Reading the edits to a minibinder for a Desulfurella dehydrogenase

The target is a dehydrogenase from Desulfurella, or possibly one domain of it: MQTFDITKIINQNAQELENTMKTVFEALLSMTDEEKFNNLKNLIMEVAKNATDDQYVKLCKVNLKLASNLDKETLKAFLKLRMSVSSALPQELAQKDSMLLKQALDESDKSIKQKIEAAM

The starting binder is a helical protein of 91 residues: DDDDNISFAKNLLLEYFLEIISGFDEDEDSKQFQAVMKFFQAVLSALRNGGASLKEIIAKFEKKMDEGDFSEEYLELLKKLLEKLEKLADN

The predicted pose of the binder on its target:
């Protein structure tokens, strides 16, 4: 069901957006891998469809920060799942996702970038 | 069956969470935003930690909803979600 406005969520201030996405992470981490995949794919499709590139990168940076707080094994599993979702997107959206994720990672704090790259 | 119902409940909770928080006016609803956030984090944490049945989650939901100082608008959405969870538990 797509009755929510993803751009309104992304436009939250930094602390509110971080809390929103922390709650989304709590929900996802309680799910099976299949449920995580389906929910992540739906969310990414909504962002790709409705968000500007700047909004997309902003959201990715918040999610990378939150993911960097996960323990190493959880982070590694989540990144594998996240990349598998990216690969399952329509080709044009997969290319956009790859480009903007890279931008978000490059714009993230050095410590966050190092943690993510080490878990890849 | 209970594992399937728990799985469906998790998806309903995420769906309604995203719907509710996307309706907030950040400048005017900051207190309600935090109350909703705390509410969903508590319910989802109980589901993640395991051991709770769907009926126990519904009881927690009802208690937190009654204890919360939610506006009429947000309470109506939470009541709709509760009704869906109760129907799920009754099958």
């Amino acid at each position: 069901m797509q009755t929510f406005d993803i751009t309104k969520i992304i436009n939250q201030n930094a602390q509110e957006l971080e809390n929103t996405m922390k709650t989304v992470f709590e929900a996802l981490l309680s799910m099976t891998d299949e449920e995580k995949f389906n929910n992540l794919k739906n969310l990414i499709m909504e962002v790709a469809k409705n968000a500007t590139d700047d909004q997309y990168v902003k959201l990715c940076k918040v999610n990378l920060k939150l993911a960097s707080n996960l323990d190493k094994e959880t982070l590694k599993a989540f990144l594998k799942l996240r990349m598998s979702v990216s690969s399952a997107l329509p080709q044009e959206l997969a290319q956009k996702d790859s480009m903007l994720l890279k931008q978000a990672l490059d714009e993230s704090d050095k410590s966050i970038k190092q943690k993510i790259e080490a878990a890849m | 069956d209970d594992d399937d119902n728990i799985s469906f409940a998790k998806n309903l909770l995420l769906e309604y969470f995203l719907e509710i928080i996307s309706g907030f006016d950040e400048d005017e609803d900051s207190k309600q935003f935090q109350a909703v956030m705390k509410f969903f984090q508590a319910v989802l944490s109980a589901l993640r930690n395991g051991g709770a049945s769907l009926k126990e989650i519904i009881a927690k939901f009802e208690k937190k909803m009654d204890e919360g100082d939610f506006s009429e608008e947000y309470l109506e959405l939470l009541k709709k979600l509760l009704e869906k969870l109760e129907k799920l538990a009754d099958n």

The site runs from the target's N-terminal segment, around F4 and I9, along a helical face from E16 to S30, and on to M31, E35 and N39. The binder's first helix lays L14, F17, L18 and I21 against largely nonpolar surface, with S7, K10 and N11 making hydrogen bonds at one end. Its second helix follows the target's helical face, from binder F33 to R48.

All structures and effects here come from computer modelling, and real binding may differ. Each mutant is built on and compared with the current lead, initially the starting binder. Edits always name binder residues.

What happens with S22->E/M37->F?

Prediction: The mutant is expected to be a weaker binder. In the first helix, E22 forms a salt bridge with target K8, but gives up serine's contact with target I9 and its hydrogen bond to the backbone of D5. In the second, F37 keeps target N19 and T20 but loses T23. The new charge pair apparently cannot offset the lost fit.

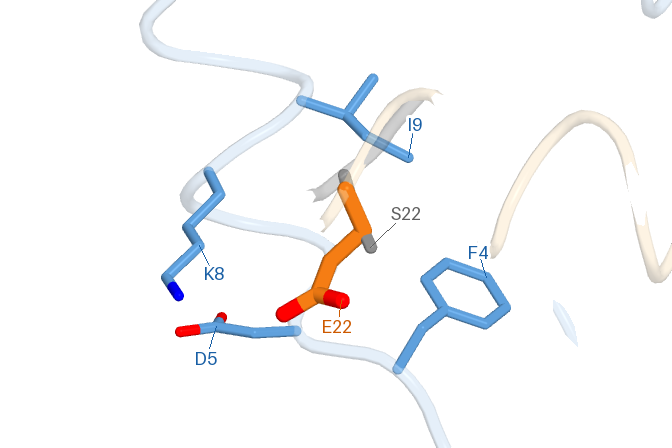
S22->E beside target F4, D5, K8 and I9, with the old side chain gray, the new one orange and target residues blue. Only one of the repeated predictions is pictured each time, with dashes for its possible hydrogen bonds; a bond that most other predictions lack is treated as absent in the text.

How does L18->W/E26->L fare?

Prediction: Predicted affinity falls. Binder L18 touches target F4, while tryptophan also reaches I9, M21, V24 and L43. In the binder's loop, L26 removes a negative charge near target E16, but also a hydrogen bond to the backbone of target N13. Binder S22 lets go of target D5. Wider nonpolar contact does not guarantee a better design.

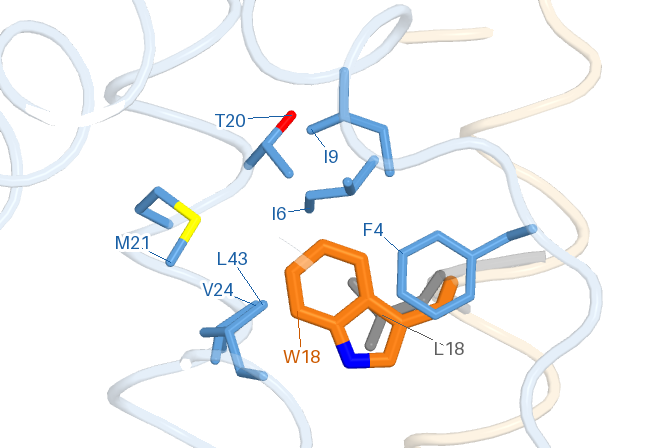
L18->W among target F4, I9, M21, V24 and L43.

What should we expect from E15->N/M37->V?

Prediction: The pair is predicted to be helpful, and both edits enter the current lead. Position 15 only grazes the target's N-terminus before and after. V37 still rests against target N19 and T20, and its backbone now hydrogen-bonds to T23. Binder E26 moves away from the like-charged target E16. A compact residue at 37 may let the helix settle better, though neither edit is tested alone.

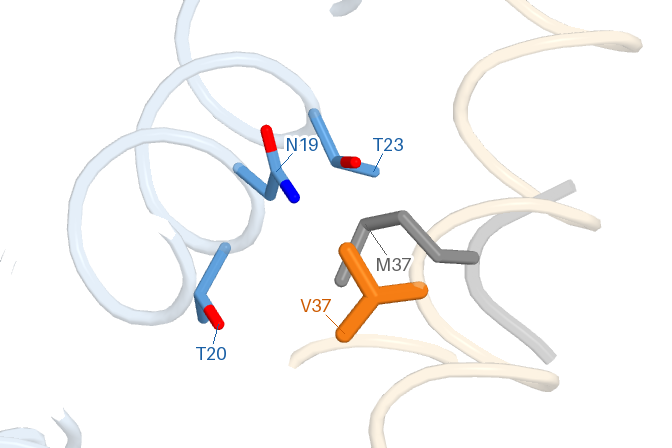
M37->V next to target N19, T20 and T23.

Where does L18->M/K38->H leave us?

Prediction: This mutant is predicted to bind far worse. H38 gives a previously unengaged second-helix position a hydrogen bond to target N19. However, M18 keeps target L43 while losing F4, binder N11 loses its bond to target N39, and binder F17 and I21 leave target T20. The first helix seems to loosen along much of its length.

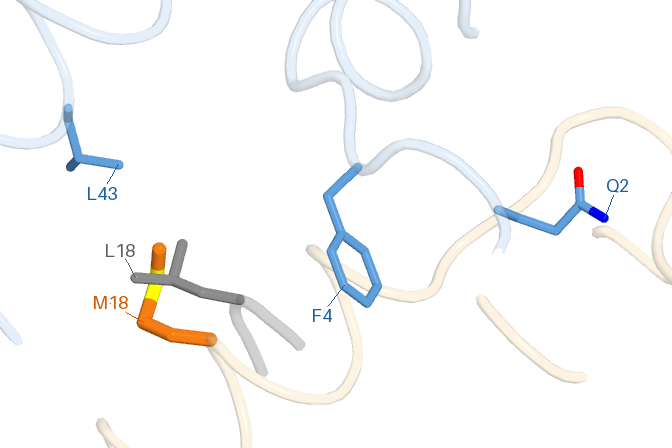
L18->M with target Q2, F4 and L43.

What comes of K10->L/Q41->F/L44->V?

Prediction: Predicted affinity falls sharply, and the binder sits in a different pose. K10 hydrogen-bonds to the backbone of target S30, which leucine's side chain cannot do, and L10 ends up by target F4. F41 moves from target K22 to the patch of V24, L28 and M31, while the shorter V44 loses target A27. The greasy ring may favor a different placement just as the old anchors weaken.

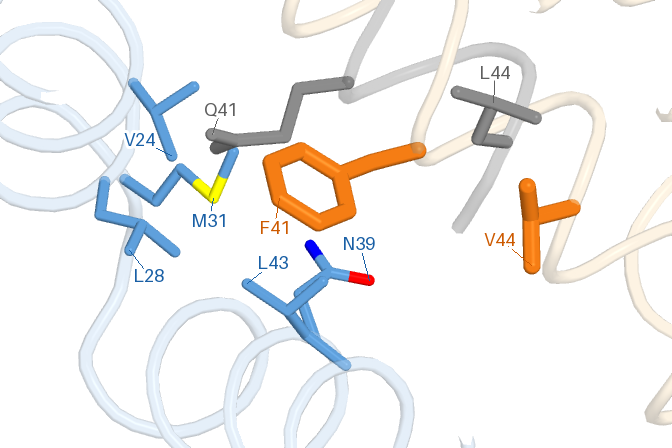
Q41->F and L44->V near target V24, L28, M31 and N39, with the old binder laid onto the new pose.

And E19->I/I21->M/L44->F?

Prediction: The combination is predicted to be advantageous and becomes the current lead. Where glutamate merely brushes target Q2, I19 lies against Q2, T3 and F4. M21 trades target I6 and I9 for a backbone hydrogen bond to Q12, keeping T20. F44 extends leucine's contact with target A27 to T23 and E26, and binder K10 gains a salt bridge with target E35. Fuller nonpolar cover at both edges is a plausible, shared explanation.

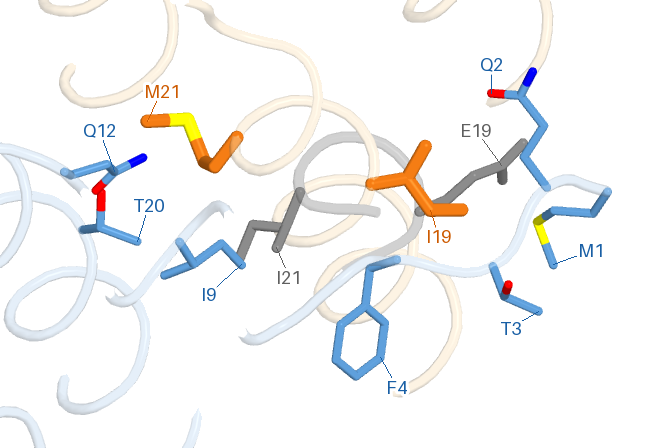
I21->M and E19->I beside target Q2, T3, F4, I9, Q12 and T20.

What does L14->E/F17->P/F44->M do?

Prediction: These edits are predicted to be severely damaging, and the model finds no reliable placement for the binder. In the current lead, L14 and F17 flank target V24, and F44 covers target A27. Glutamate brings a charge to a nonpolar position, and proline removes a ring while interrupting the helix's hydrogen bonding. Either could undo the interface.

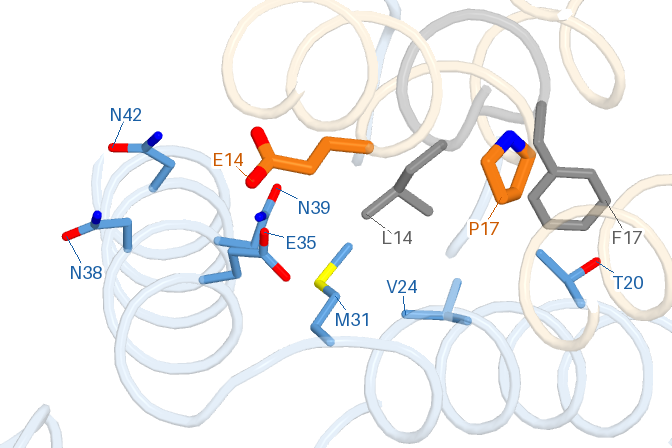
L14->E and F17->P near target T20, V24, M31 and N39, with the mutant laid onto the earlier design's pose.

How about K10->Y/L18->V?

Prediction: A much weaker binder is expected. Y10 still lies against target S30 and M31, but lacks lysine's hydrogen bond to S30 and salt bridge to E35. V18 keeps target F4 but no longer reaches I9. Lysine probably suits this spot because its carbon chain makes contact while its charged tip finds polar partners.

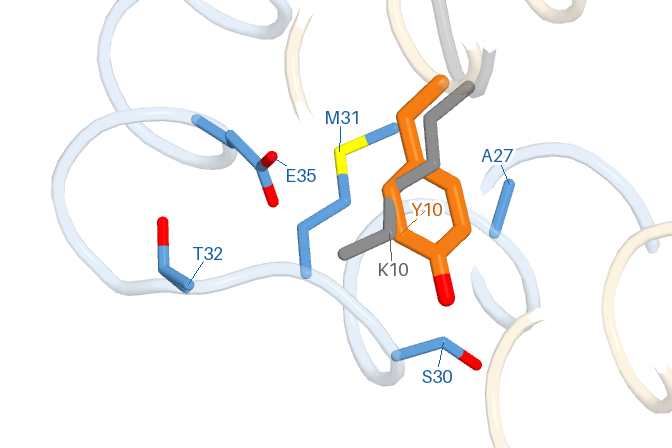
K10->Y beside target S30, M31 and E35.

What follows from L14->P/F33->I/R48->M?

Prediction: Predicted affinity drops steeply, with no trustworthy pose to inspect. Proline replaces the leucine touching target V24 and N39 and may distort the first helix. In the second, the edits remove the ring against target Q12 and E16 and the arginine paired with target E26. Their separate costs cannot be told apart.

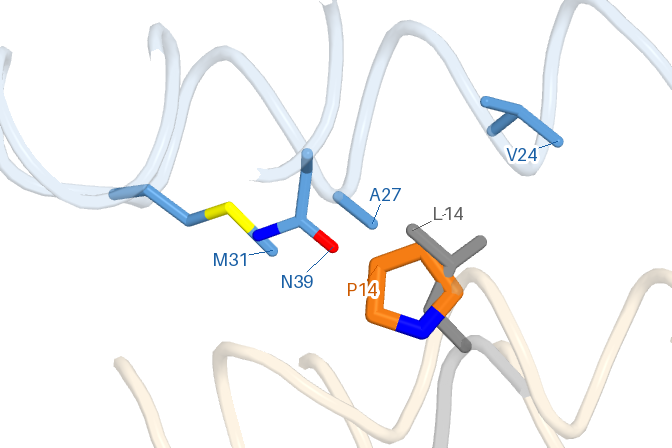
L14->P with target V24, A27, M31 and N39.

What is the effect of S7->T/L18->M/F40->L?

Prediction: The set is predicted to be very harmful, conservative as it looks. T7 loses serine's hydrogen bond to target E35, and M18 has no lasting contact where leucine meets target F4 and I9. Position 40 only skims target T23 either way. Both mutants carrying M18 lose target F4, hinting that this flexible chain holds the spot poorly.

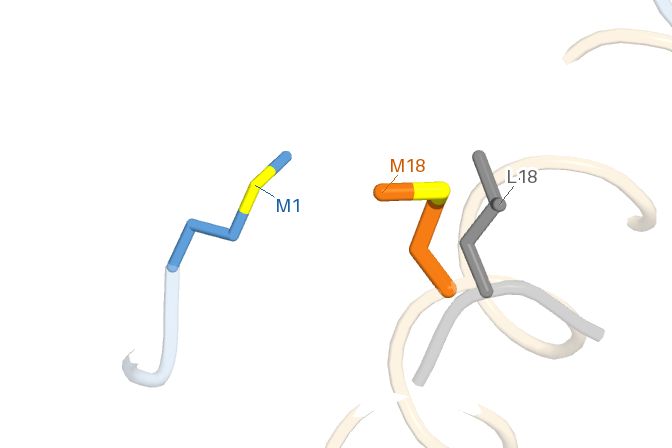
L18->M and target M1, with the old binder laid onto the new pose.

How does F33->Q/F44->Q/K84->M compare?

Prediction: It is predicted to bind worse. Q33 hydrogen-bonds to target Q12 and still touches E16, but Q44 retains only target A27, losing T23 and E26. Position 84, in the fourth helix, stays clear of the target, and binder K10 loses its salt bridge. Broad rings seem to serve this face better than amides, even where the target residues are polar.

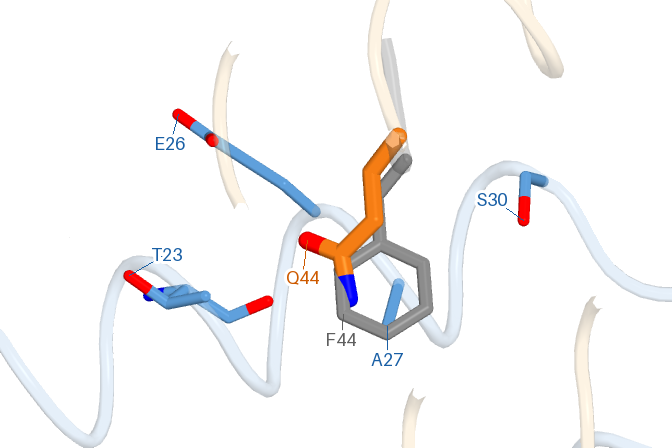
F44->Q beside target T23, E26, A27 and S30.

What about L14->P/L18->F/S45->L?

Prediction: Predicted affinity falls a long way, and the pose shifts. P14 moves from target V24 and N39 to A27 and M31. F18 leaves target F4 and I9 for a broad patch including V24, L28 and M31, while position 45 loses its faint touch on target E26. Binder S7 and K10 lose their hydrogen bonds. Proline in the helix is again a suspect, though the ring may contribute to the slide.

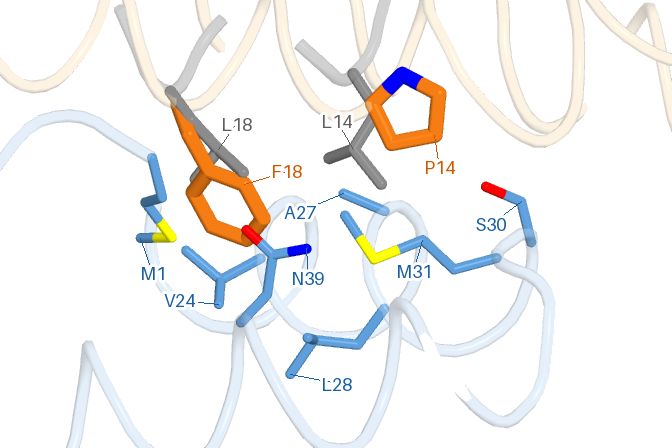
L18->F and L14->P near target V24, A27, L28, M31 and N39, with the old binder laid onto the new pose.

What do we get from S7->K/L18->Y?

Prediction: The pair is predicted to be tolerated, with no clear gain, so the current lead stays. K7 leans on target E35 in place of serine's hydrogen bond. Y18 keeps target F4 and exchanges I9 for V24. Position 18 can evidently hold a ring, at least in this pairing, and the S7 hydrogen bond appears dispensable.

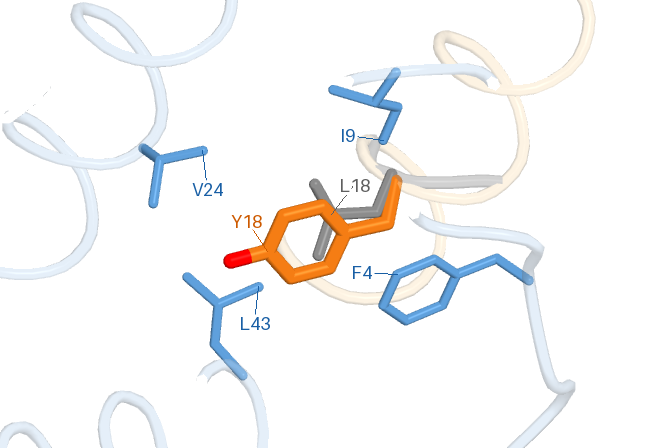
L18->Y among target F4, I9, V24 and L43.

Where does I19->V/Q41->A/K80->E take the design?

Prediction: Predicted affinity rises, and the current lead takes all three edits. V19 keeps target Q2 and F4 while releasing T3. A41 gives up glutamine's hydrogen bond to target T23. In the fourth helix, E80 hydrogen-bonds to target Q2, where lysine made no lasting contact. Binder N15 now meets target M1 and bonds to the backbone of Q2. A better hold on the target's N-terminus may outweigh the losses.

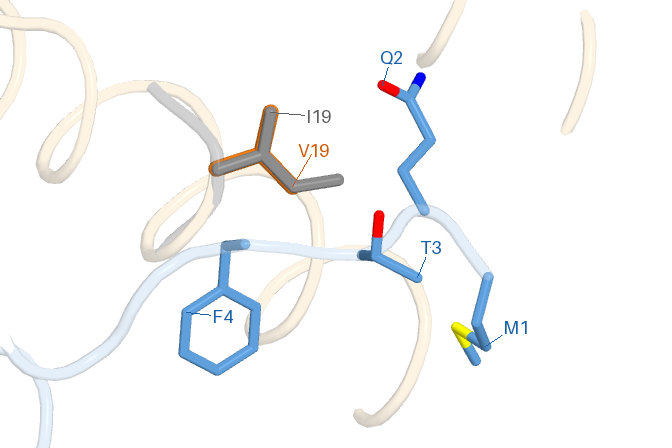
I19->V beside target M1, Q2, T3 and F4.

What happens with D2->E/A42->G?

Prediction: The edits are predicted to be harmless but bring no benefit, and are not kept. Neither position, in the first and second helix respectively, engages the target before or after. Binder V37 loses its backbone bond to target T23 with little apparent consequence.

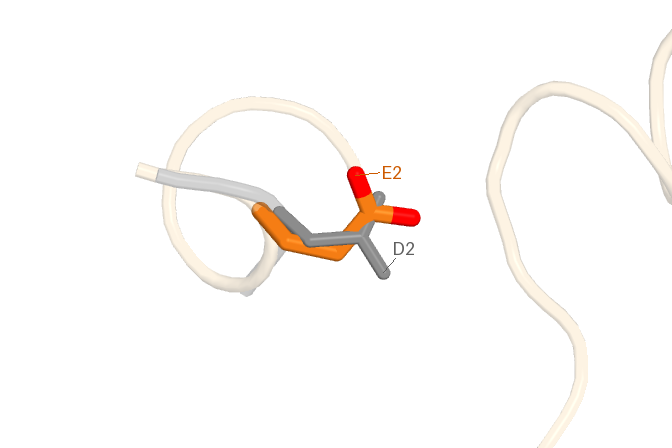
D2->E, with no target residue close enough to be drawn.

How does F17->Y/F44->W turn out?

Prediction: This mutant is expected to be a weaker binder. Y17 keeps target T20, T23 and V24 and adds a hydrogen bond to the backbone of T20. W44 keeps target E26 and A27 but loses T23, and binder V37 parts from target N19 and T23. The larger rings may ease the second helix away from its seat.

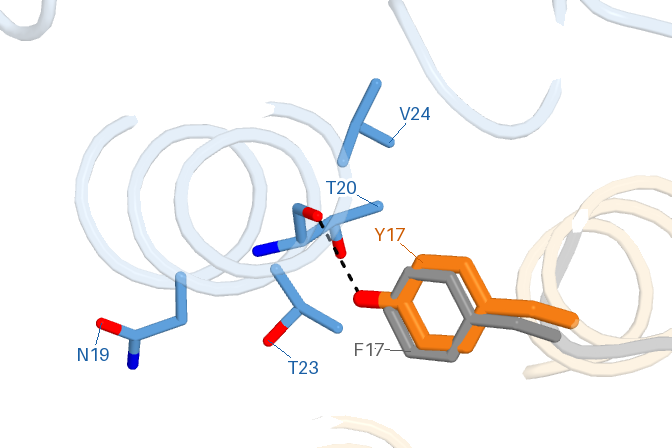
F17->Y next to target N19, T20, T23 and V24.

What does I20->V/V43->I change?

Prediction: Predicted affinity is essentially unchanged, and the current lead stands. These swaps, in the first and second helices, involve no lasting target contact on either side of the edit. Binder E80 loses its bond to target Q2, suggesting that this bond alone does not explain the earlier gain.

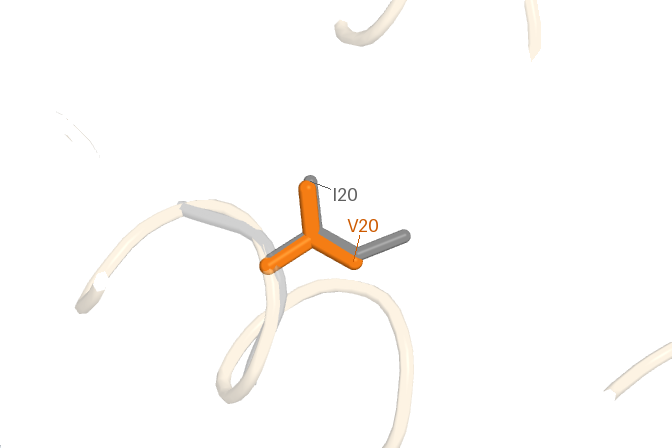
I20->V, with no target residue near enough to be drawn.

The best design overall carries E15->N/E19->V/I21->M/M37->V/Q41->A/L44->F/K80->E relative to the start. It is predicted to bind far better, with a confidently modelled interface: DDDDNISFAKNLLLNYFLVIMSGFDEDEDSKQFQAVVKFFAAVFSALRNGGASLKEIIAKFEKKMDEGDFSEEYLELLKELLEKLEKLADN

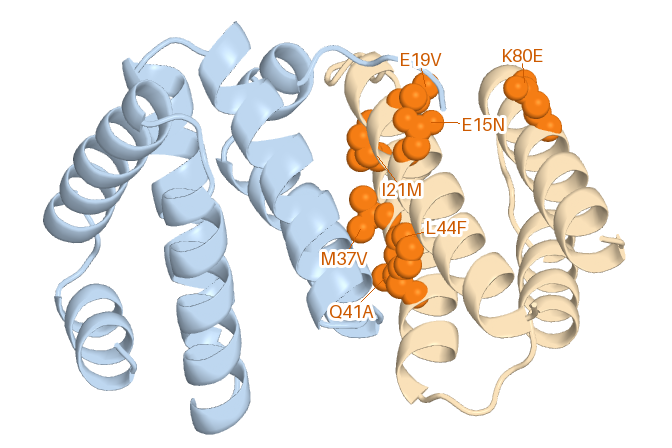
The final complex, with the target pale blue, the binder pale orange and side chains that differ from the start as orange spheres.

So what does this target want? Since every mutant combines edits, the lessons for single positions are inferences. The predictions favor an unbroken first helix with a nonpolar face: binder L14 and F17 against target V24, L18 against F4 and I9, and M21 against I9 and T20. No replacement of L18 yields a gain, and only the mutant with tyrosine holds level. At one end they favor binder K10 reaching target S30 and E35, with binder N11 bonding to target N39. At the target's N-terminus they favor a neutral polar residue at binder 15 and a branched nonpolar one at 19.

Along the second helix, the predictions favor phenylalanine at binder 33 against target Q12 and E16, and at 44 over target T23, E26 and A27. Between them go compact residues at 37 and 41, with binder R48 retained beside target L29 and S30.

They disfavor proline or charge in the first helix's nonpolar core, removing the lysine at 10, and methionine or valine at 18. Above all, they discourage adding a ring or a polar bond at the price of the surrounding fit.